# Side-chain replacements in a minibinder against a Rothia AAA family ATPase

The target is an AAA family ATPase from Rothia.

Target sequence: MITLVTGAPASGKSTYVRYHAKPGDVIIDLDKIKEFARGDEKLAARLRTAFENRMHTLTQDVWVVRTLTNPADRELYIRRHHVARVVELRAPGEILHSRARGRGDSQEVHEVIDRWLDQNPEMGSTPER

Starting binder sequence: MKELTLAEAEDLLFRAWSYLMQGNPEKAEALIAEIRRRLPPEEADEYFERLLEIFREEVEKYR

A model of the two together, with the target as the first chain:
Amino acid sequence: MITLVTGAPASGKSTYVRYHAKPGDVIIDLDKIKEFARGDEKLAARLRTAFENRMHTLTQDVWVVRTLTNPADRELYIRRHHVARVVELRAPGEILHSRARGRGDSQEVHEVIDRWLDQNPEMGSTPER
Amino acid sequence: MKELTLAEAEDLLFRAWSYLMQGNPEKAEALIAEIRRRLPPEEADEYFERLLEIFREEVEKYR
Repeated sequence: MITLVTGAPASGKSTYVRYHAKPGDVIIDLDKIKEFARGDEKLAARLRTAFENRMHTLTQDVWVVRTLTNPADRELYIRRHHVARVVELRAPGEILHSRARGRGDSQEVHEVIDRWLDQNPEMGSTPER
Repeated sequence: MKELTLAEAEDLLFRAWSYLMQGNPEKAEALIAEIRRRLPPEEADEYFERLLEIFREEVEKYR
């Protein structure tokens, strides 16, 4: 079963997976793929494609971590990869920005937070962290 | 020993990455070593060789 964990930067996606994944589950944190690829966009794209193509061959439960700012892209992702469950993590923008500052995140990360909130307006959010 | 295709080597690399995400560098290193032993050098393109180098660097961070 494939679970997508999505949300703005600093929304707690990696922490959520760490506490809920069972031993033997497969964790694919695609938000970190560019950093893992040392900022090489071509390498990151190839690696992301390879992982997403392989995750369907697994018999284990899979946790996929992606921000997916654009809701239409998220819906396409869910359909294309047969995502069985979606976990969307939310927090108020001021909390997200505060966490990003505390982590030393770049201005680019703060811009992604703003775009994520703008494209994913809340309909009755619950504060998390 | 049976030689790997590039596709099979990518599968092993996928598993190695999963072990790194779980904090198990020993199992990840074993898979990387298997790729080096079984993948003919002419099958690895420039990007695959760079991936292998990055994986070795990541494993070394846990030592």

All structures and changes in binding described here come from computation, not experiment.

## 1. Leu51 to Phe

Binder Leu51, in helix 3, rests against target Leu43 and Leu47. With Phe in its place, predicted binding is essentially unchanged, so the starting sequence remains the working design. The ring keeps both leucine contacts and reaches target Phe36, suggesting that this nonpolar patch accepts extra bulk without rewarding it.

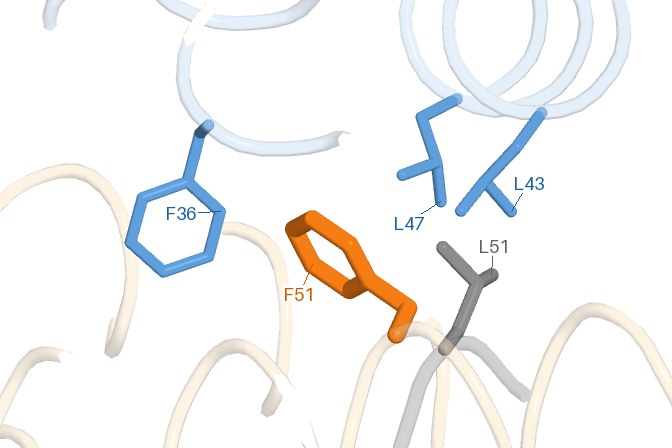
Binder Leu51 (gray) to Phe (orange), with target Phe36, Leu43 and Leu47 in blue. Only one of the repeated predictions is pictured each time, with dashes for its possible hydrogen bonds; the discussion ignores those that don't recur across predictions.

## 2. Tyr47 to Leu and Arg50 to Lys

In helix 3, binder Tyr47 touches target Lys42, Leu43 and Arg46, while binder Arg50 touches target Leu43 and forms a salt bridge with Asp40. Predicted binding stays about level, and neither replacement is kept. The new Leu reaches only target Leu43, and the Lys, still positive, preserves both of the arginine's contacts. The tyrosine ring appears dispensable.

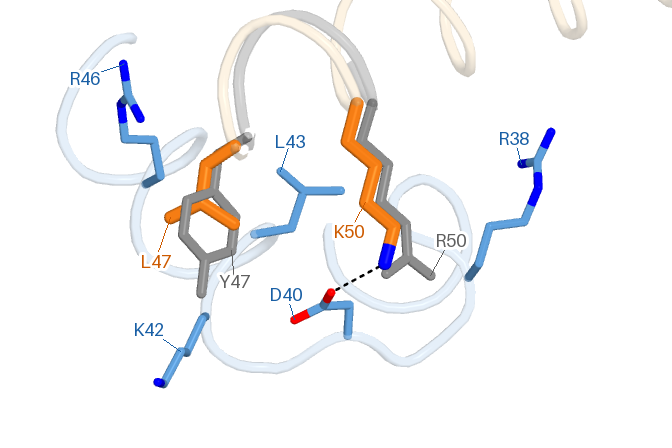
Binder Tyr47 to Leu and Arg50 to Lys, with target Asp40, Lys42, Leu43 and Arg46.

## 3. Asp45 to Val and Leu51 to Asn

Asp45, in a binder loop, pairs with target Arg46, and binder Leu51 lies against target Leu43 and Leu47. This variant has weaker predicted binding and is set aside. Its placement on the target is too uncertain to assign contacts. Losing a charge pair or putting a polar amide against leucines could each be costly.

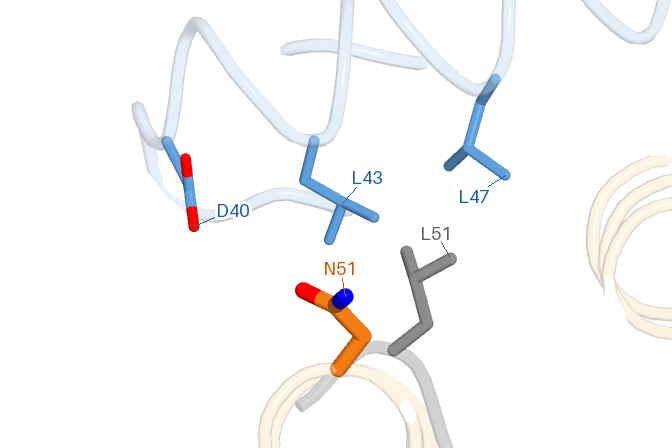
Binder Leu51 to Asn, with target Asp40, Leu43 and Leu47.

## 4. Trp17 to Leu and Arg50 to Gln

Binder Trp17, in helix 1, spreads across target Ile28, Asp29, Leu30, Ile33, Phe36 and Phe51. Binder Arg50 meets target Asp40 and Leu43. Predicted binding weakens with the two replacements, and the working design stands. No dependable bound structure emerges. Leu probably covers less nonpolar surface than the indole, and neutral Gln cannot form a salt bridge, but their effects are not separated.

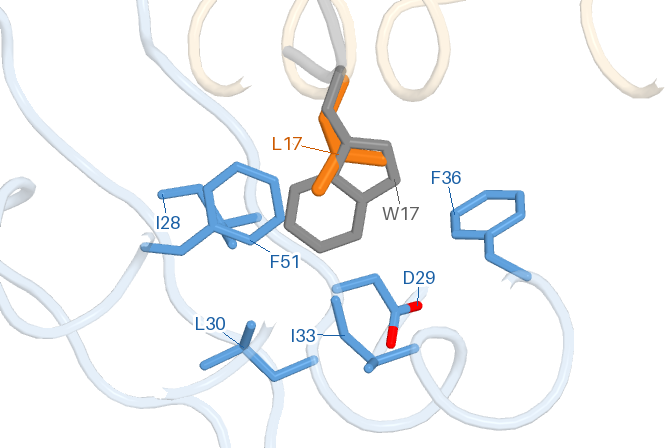
Binder Trp17 to Leu, with target Ile28, Ile33, Phe36 and Phe51.

## 5. Ser18 to Glu and Arg50 to Trp

Binder Ser18 sits against target Val26, on a strand, while binder Arg50 bridges to target Asp40 and touches Leu43. The result is weaker predicted binding, so both replacements are dropped. The modelled arrangement is unreliable, leaving no contacts to explain the loss. A charge beside valine and a bulky ring in place of a salt bridge are both plausible causes.

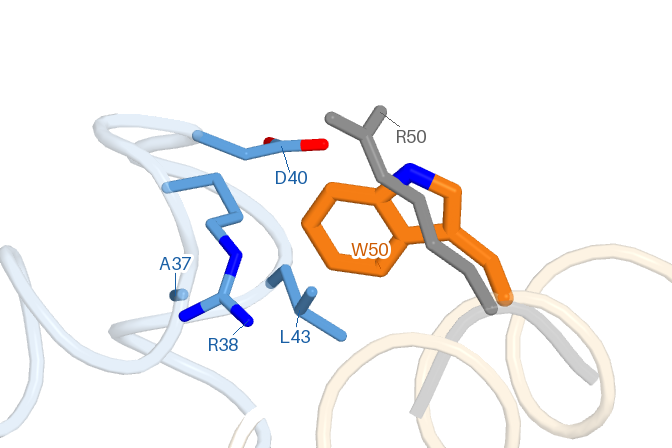
Binder Arg50 to Trp, overlaid on the earlier design's pose, with target Ala37, Arg38, Asp40 and Leu43.

## 6. Tyr47 to Asp

Binder Tyr47 lies against target Leu43 and the positively charged Lys42 and Arg46. With Asp here, predicted binding is stronger, and this variant becomes the working design.

The Asp forms a salt bridge with target Lys42 and still touches Leu43. Elsewhere, binder Leu20 gains contact with target Phe36, and binder Arg50 loses its bridge to target Asp40. Since Leu at position 47 brings no gain in variant 2, the benefit likely comes from the negative charge more than from removing the ring.

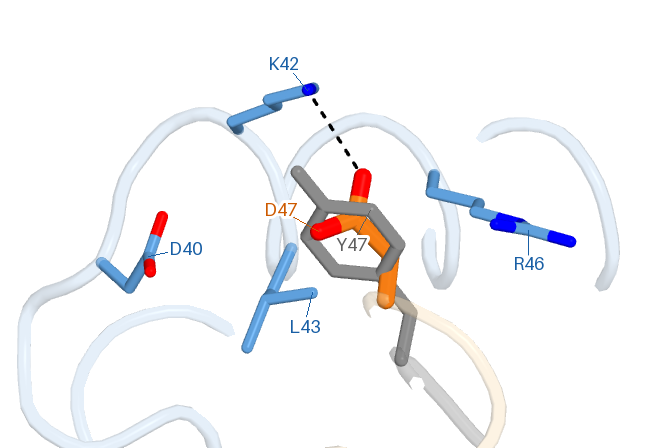
Binder Tyr47 to Asp, with target Asp40, Lys42, Leu43 and Arg46.

## 7. Phe14 to Leu and Met21 to Asp

In helix 1, binder Phe14 contacts target Val26, Phe51, Arg54, Met55 and Leu58, whereas binder Met21 only grazes target Phe36. Predicted binding becomes much stronger, and both replacements enter the working design.

Leu14 keeps the ring's partners except target Val26, and Asp21 just brushes target Ile27. Binder Glu10 and Leu13 now reach target Ala50 and Leu47, respectively, and binder Asp11 hydrogen bonds to target Thr57. Binder Ala7 loses its backbone hydrogen bond to target Arg54, and binder Asp45 its bridge to target Arg46. The smaller Leu may let helix 1 settle better, and Asp may suit the basic surroundings, but neither can be credited alone.

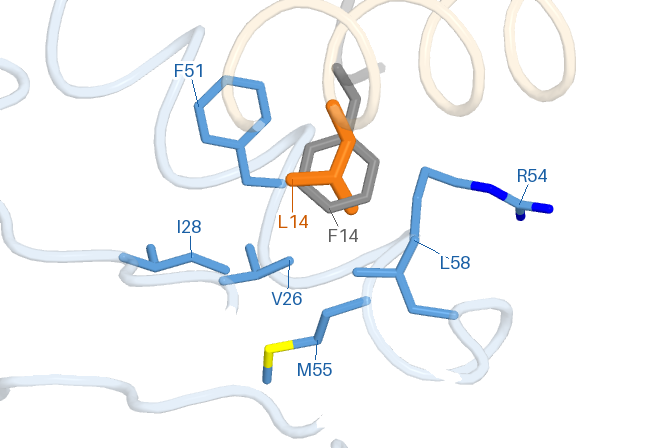
Binder Phe14 to Leu, with target Val26, Phe51, Arg54, Met55 and Leu58.

## 8. Ala7 to Lys

Binder Ala7, early in helix 1, makes marginal contact with target Arg54. The replacement leaves predicted binding about the same and is not kept. Lys lies along that arginine, bringing like charges together, so added contact and repulsion may cancel.

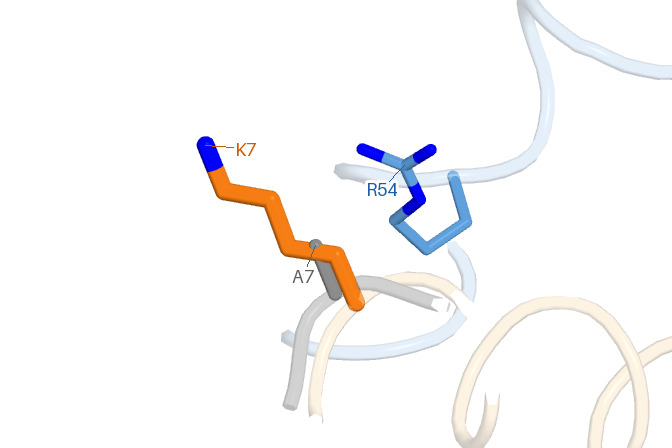
Binder Ala7 to Lys, with target Arg54.

## 9. Asp47 to Ser and Phe55 to Met

Binder Asp47 pairs with target Lys42 and touches Leu43. Further along helix 3, binder Phe55 rests on target Phe36 and Leu47. Predicted binding is much weaker, and the variant is discarded.

Ser gives up the salt bridge and hydrogen bonds to target Arg46, while Met retains target Phe36 but not Leu47. Binder Trp17 also loses a hydrogen bond to the backbone of target Ile27. Either the missing charge or the reduced nonpolar contact could be responsible.

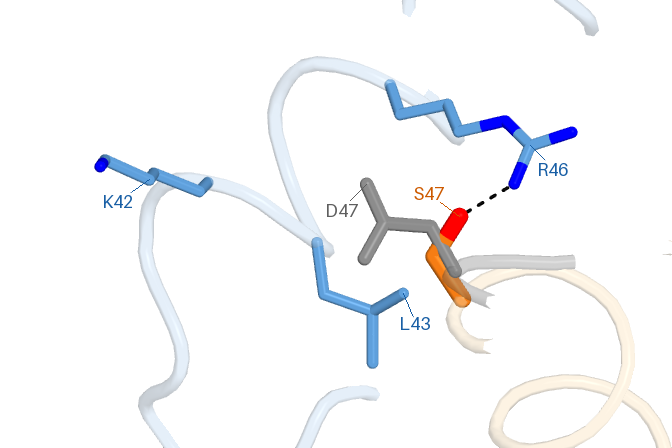
Binder Asp47 to Ser, with target Lys42, Leu43 and Arg46.

## 10. Phe55 to Met

Binder Phe55, which contacts target Phe36 and Leu47, is now replaced alone. This gives much weaker predicted binding, so Phe stays. Met again fails to reach target Leu47, and binder Leu20 loses touch with target Phe36. A flexible thioether seems unable to fill the space of the rigid ring. This replacement could account for the loss in variant 9, leaving the effect of Ser unresolved.

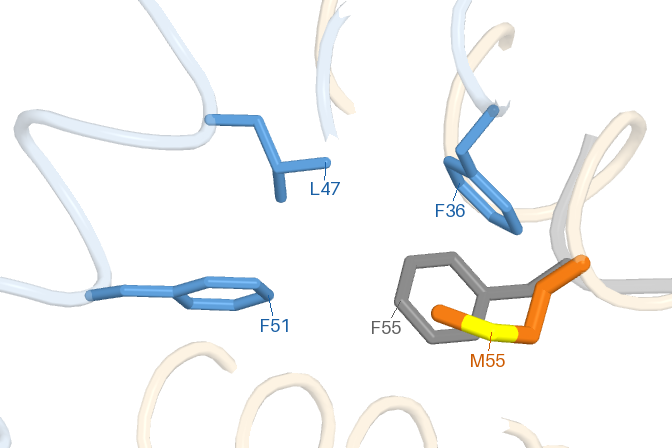
Binder Phe55 to Met, with target Phe36, Leu47 and Phe51.

## 11. Ala7 to Glu and Phe55 to Met

Binder Ala7 skims target Arg54, and binder Phe55 spans target Phe36 and Leu47. Compared with the working design, predicted binding is far weaker, and neither replacement is retained. Glu makes a salt bridge with target Arg54, but Met once more touches only target Phe36. The new charge pair apparently cannot make up for the missing ring.

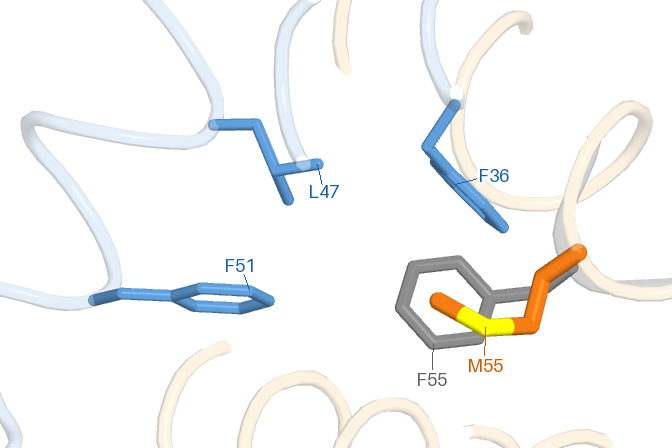
Binder Phe55 to Met in this variant, with target Phe36, Leu47 and Phe51.

## 12. Leu14 to Ala and Phe48 to Arg

Binder Leu14 nestles among target Phe51, Arg54, Met55 and Leu58, while binder Phe48, in helix 3, lightly touches target Arg46. Predicted binding weakens sharply, and the working design is unchanged. The complex is too uncertain for its contacts to be read. Ala may leave a nonpolar cavity, and the new Arg may repel target Arg46.

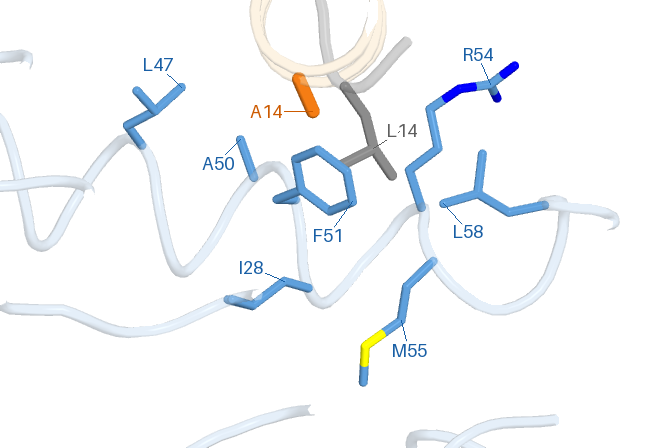
Binder Leu14 to Ala, with target Phe51, Arg54, Met55 and Leu58.

## 13. Glu10 to Gln and Leu14 to Val

Binder Glu10 bridges to target Arg46 and touches Ala50 and Arg54. One turn along, binder Leu14 meets target Phe51, Arg54, Met55 and Leu58. Together the replacements make predicted binding much weaker, and both are dropped.

Gln keeps its neighbours except for the bridged Arg46, and Val reaches only target Phe51 and Leu58. The bridge from binder Asp47 to target Lys42 also disappears. Lost charge pairing and a side chain too short for its pocket may both contribute.

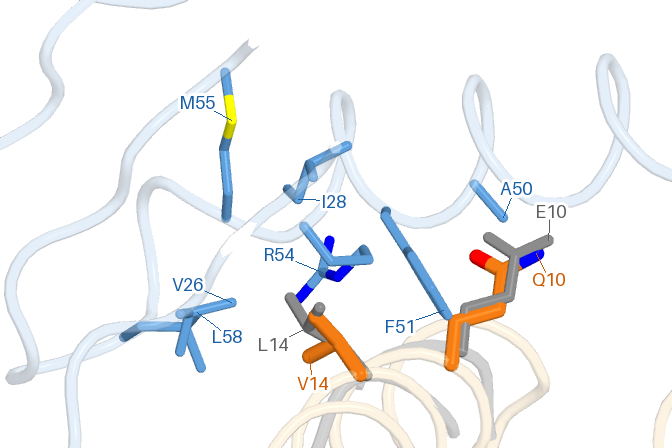
Binder Leu14 to Val and Glu10 to Gln, with target Ala50, Phe51, Arg54, Met55 and Leu58.

## 14. Leu6 to Gln

Binder Leu6, in helix 1, scarcely reaches target Arg46. There is no clear change in predicted binding, and Leu is retained. Gln is similarly peripheral, which probably explains the indifference, although binder Asp45 regains its bridge to target Arg46.

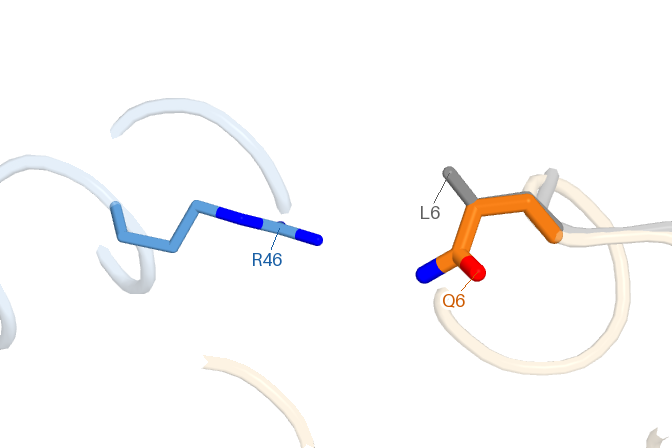
Binder Leu6 to Gln, with target Arg46.

## 15. Asp11 to Thr and Ile54 to Tyr

Binder Asp11 forms a salt bridge with target Arg54 and a hydrogen bond with Thr57. In helix 3, binder Ile54 lies against target Phe36, Ala37 and Arg38. Predicted binding is stronger, and the working design takes both replacements.

Thr hydrogen bonds to target Arg54, as does the backbone of binder Ala7. Tyr keeps the isoleucine's partners and extends to target Leu43. Broader coverage by the ring or rearranged bonding around target Arg54 may explain the gain, but the variant does not distinguish them.

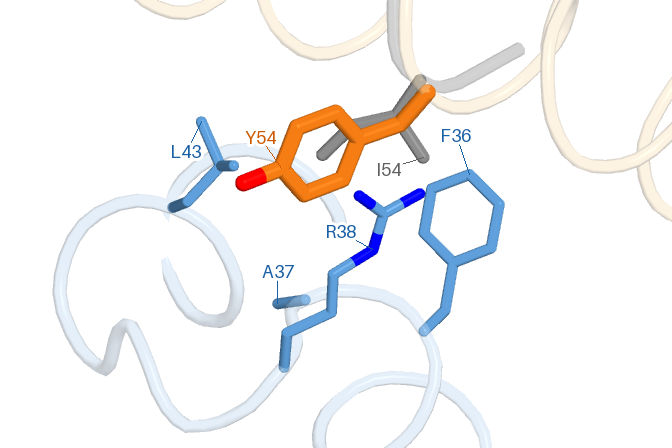
Binder Ile54 to Tyr, with target Phe36, Ala37, Arg38 and Leu43.

## 16. Glu57 to Pro

Binder Glu57, in helix 3, pairs with Arg38 in a target loop. With Pro, predicted binding is far weaker, so Glu stays. Pro hardly reaches the arginine, and the hydrogen bonds from binder Ala7 and Thr11 to target Arg54 are lost. Besides removing the charge, proline lacks a backbone amide hydrogen and probably distorts the helix.

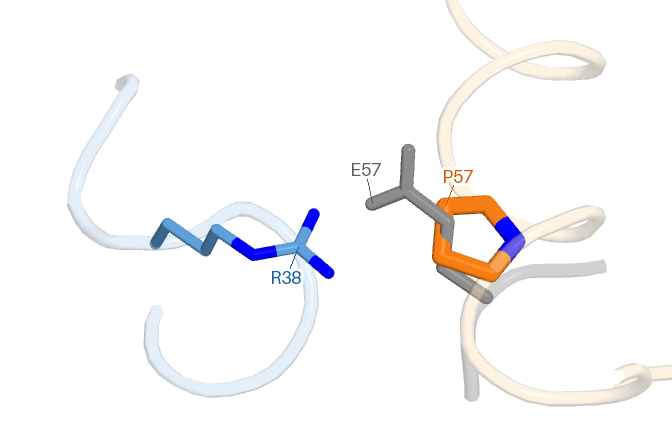
Binder Glu57 to Pro, with target Arg38.

## 17. Trp17 to Phe and Phe55 to Met

Binder Trp17 hydrogen bonds to the backbone of target Ile27 and contacts Lys32, Ile33, Phe36, Leu47 and Phe51. Binder Phe55 shares target Phe36 and Leu47. The variant shows much weaker predicted binding and is not kept.

The new Phe lacks the indole's hydrogen bond donor and touches only target Ile33, Phe36 and Phe51, while Met again misses target Leu47. Because Phe55 to Met is so costly alone in variant 10, any added cost at position 17 is unknown.

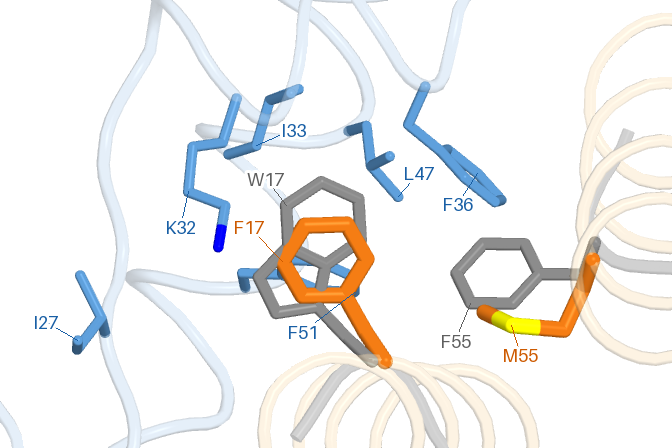
Binder Trp17 to Phe and Phe55 to Met, with target Ile27, Ile33, Phe36, Leu47 and Phe51.

## Final design

The best design is variant 15, whose predicted binding is much stronger than that of the starting sequence and whose interface is modelled with confidence. It carries Asp11 to Thr, Phe14 to Leu, Met21 to Asp, Tyr47 to Asp and Ile54 to Tyr.

Final binder sequence: MKELTLAEAETLLLRAWSYLDQGNPEKAEALIAEIRRRLPPEEADEDFERLLEYFREEVEKYR

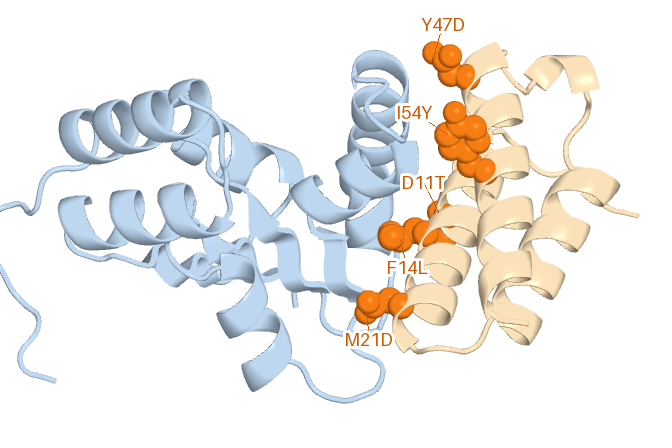
The final complex, with the target pale blue, the binder pale orange and side chains that differ from the start as orange spheres.

## What the target wants from a binder

The predictions favor a closely fitted nonpolar core. Binder Leu14 sits among target Val26, Ile28, Phe51, Met55 and Leu58. Binder Trp17 and Phe55 cover target Phe36 and Leu47, and binder Leu51 and Tyr54 extend the cover to target Leu43. The evidence is clearest for an aromatic ring at binder position 55, while position 51 accepts Leu or Phe.

Around this core, the predictions favor acidic side chains facing the target's basic residues. Binder Asp47, opposite target Lys42, is the one gain isolated by a single replacement. In the final model, binder Glu10 and Asp45 also pair with target Arg46, binder Asp21 with target Arg18, and binder Glu57 with target Arg38. Binder Arg50 complements target Asp40, and binder Thr11 hydrogen bonds to target Arg54. Binder positions 6 and 7 appear more tolerant.

The predictions argue most directly against Met at binder position 55 and Pro at 57. On evidence from paired replacements only, they also discourage going smaller than Leu at 14, shrinking Trp17, making position 51 polar, and removing the charge at 10, 45 or 50.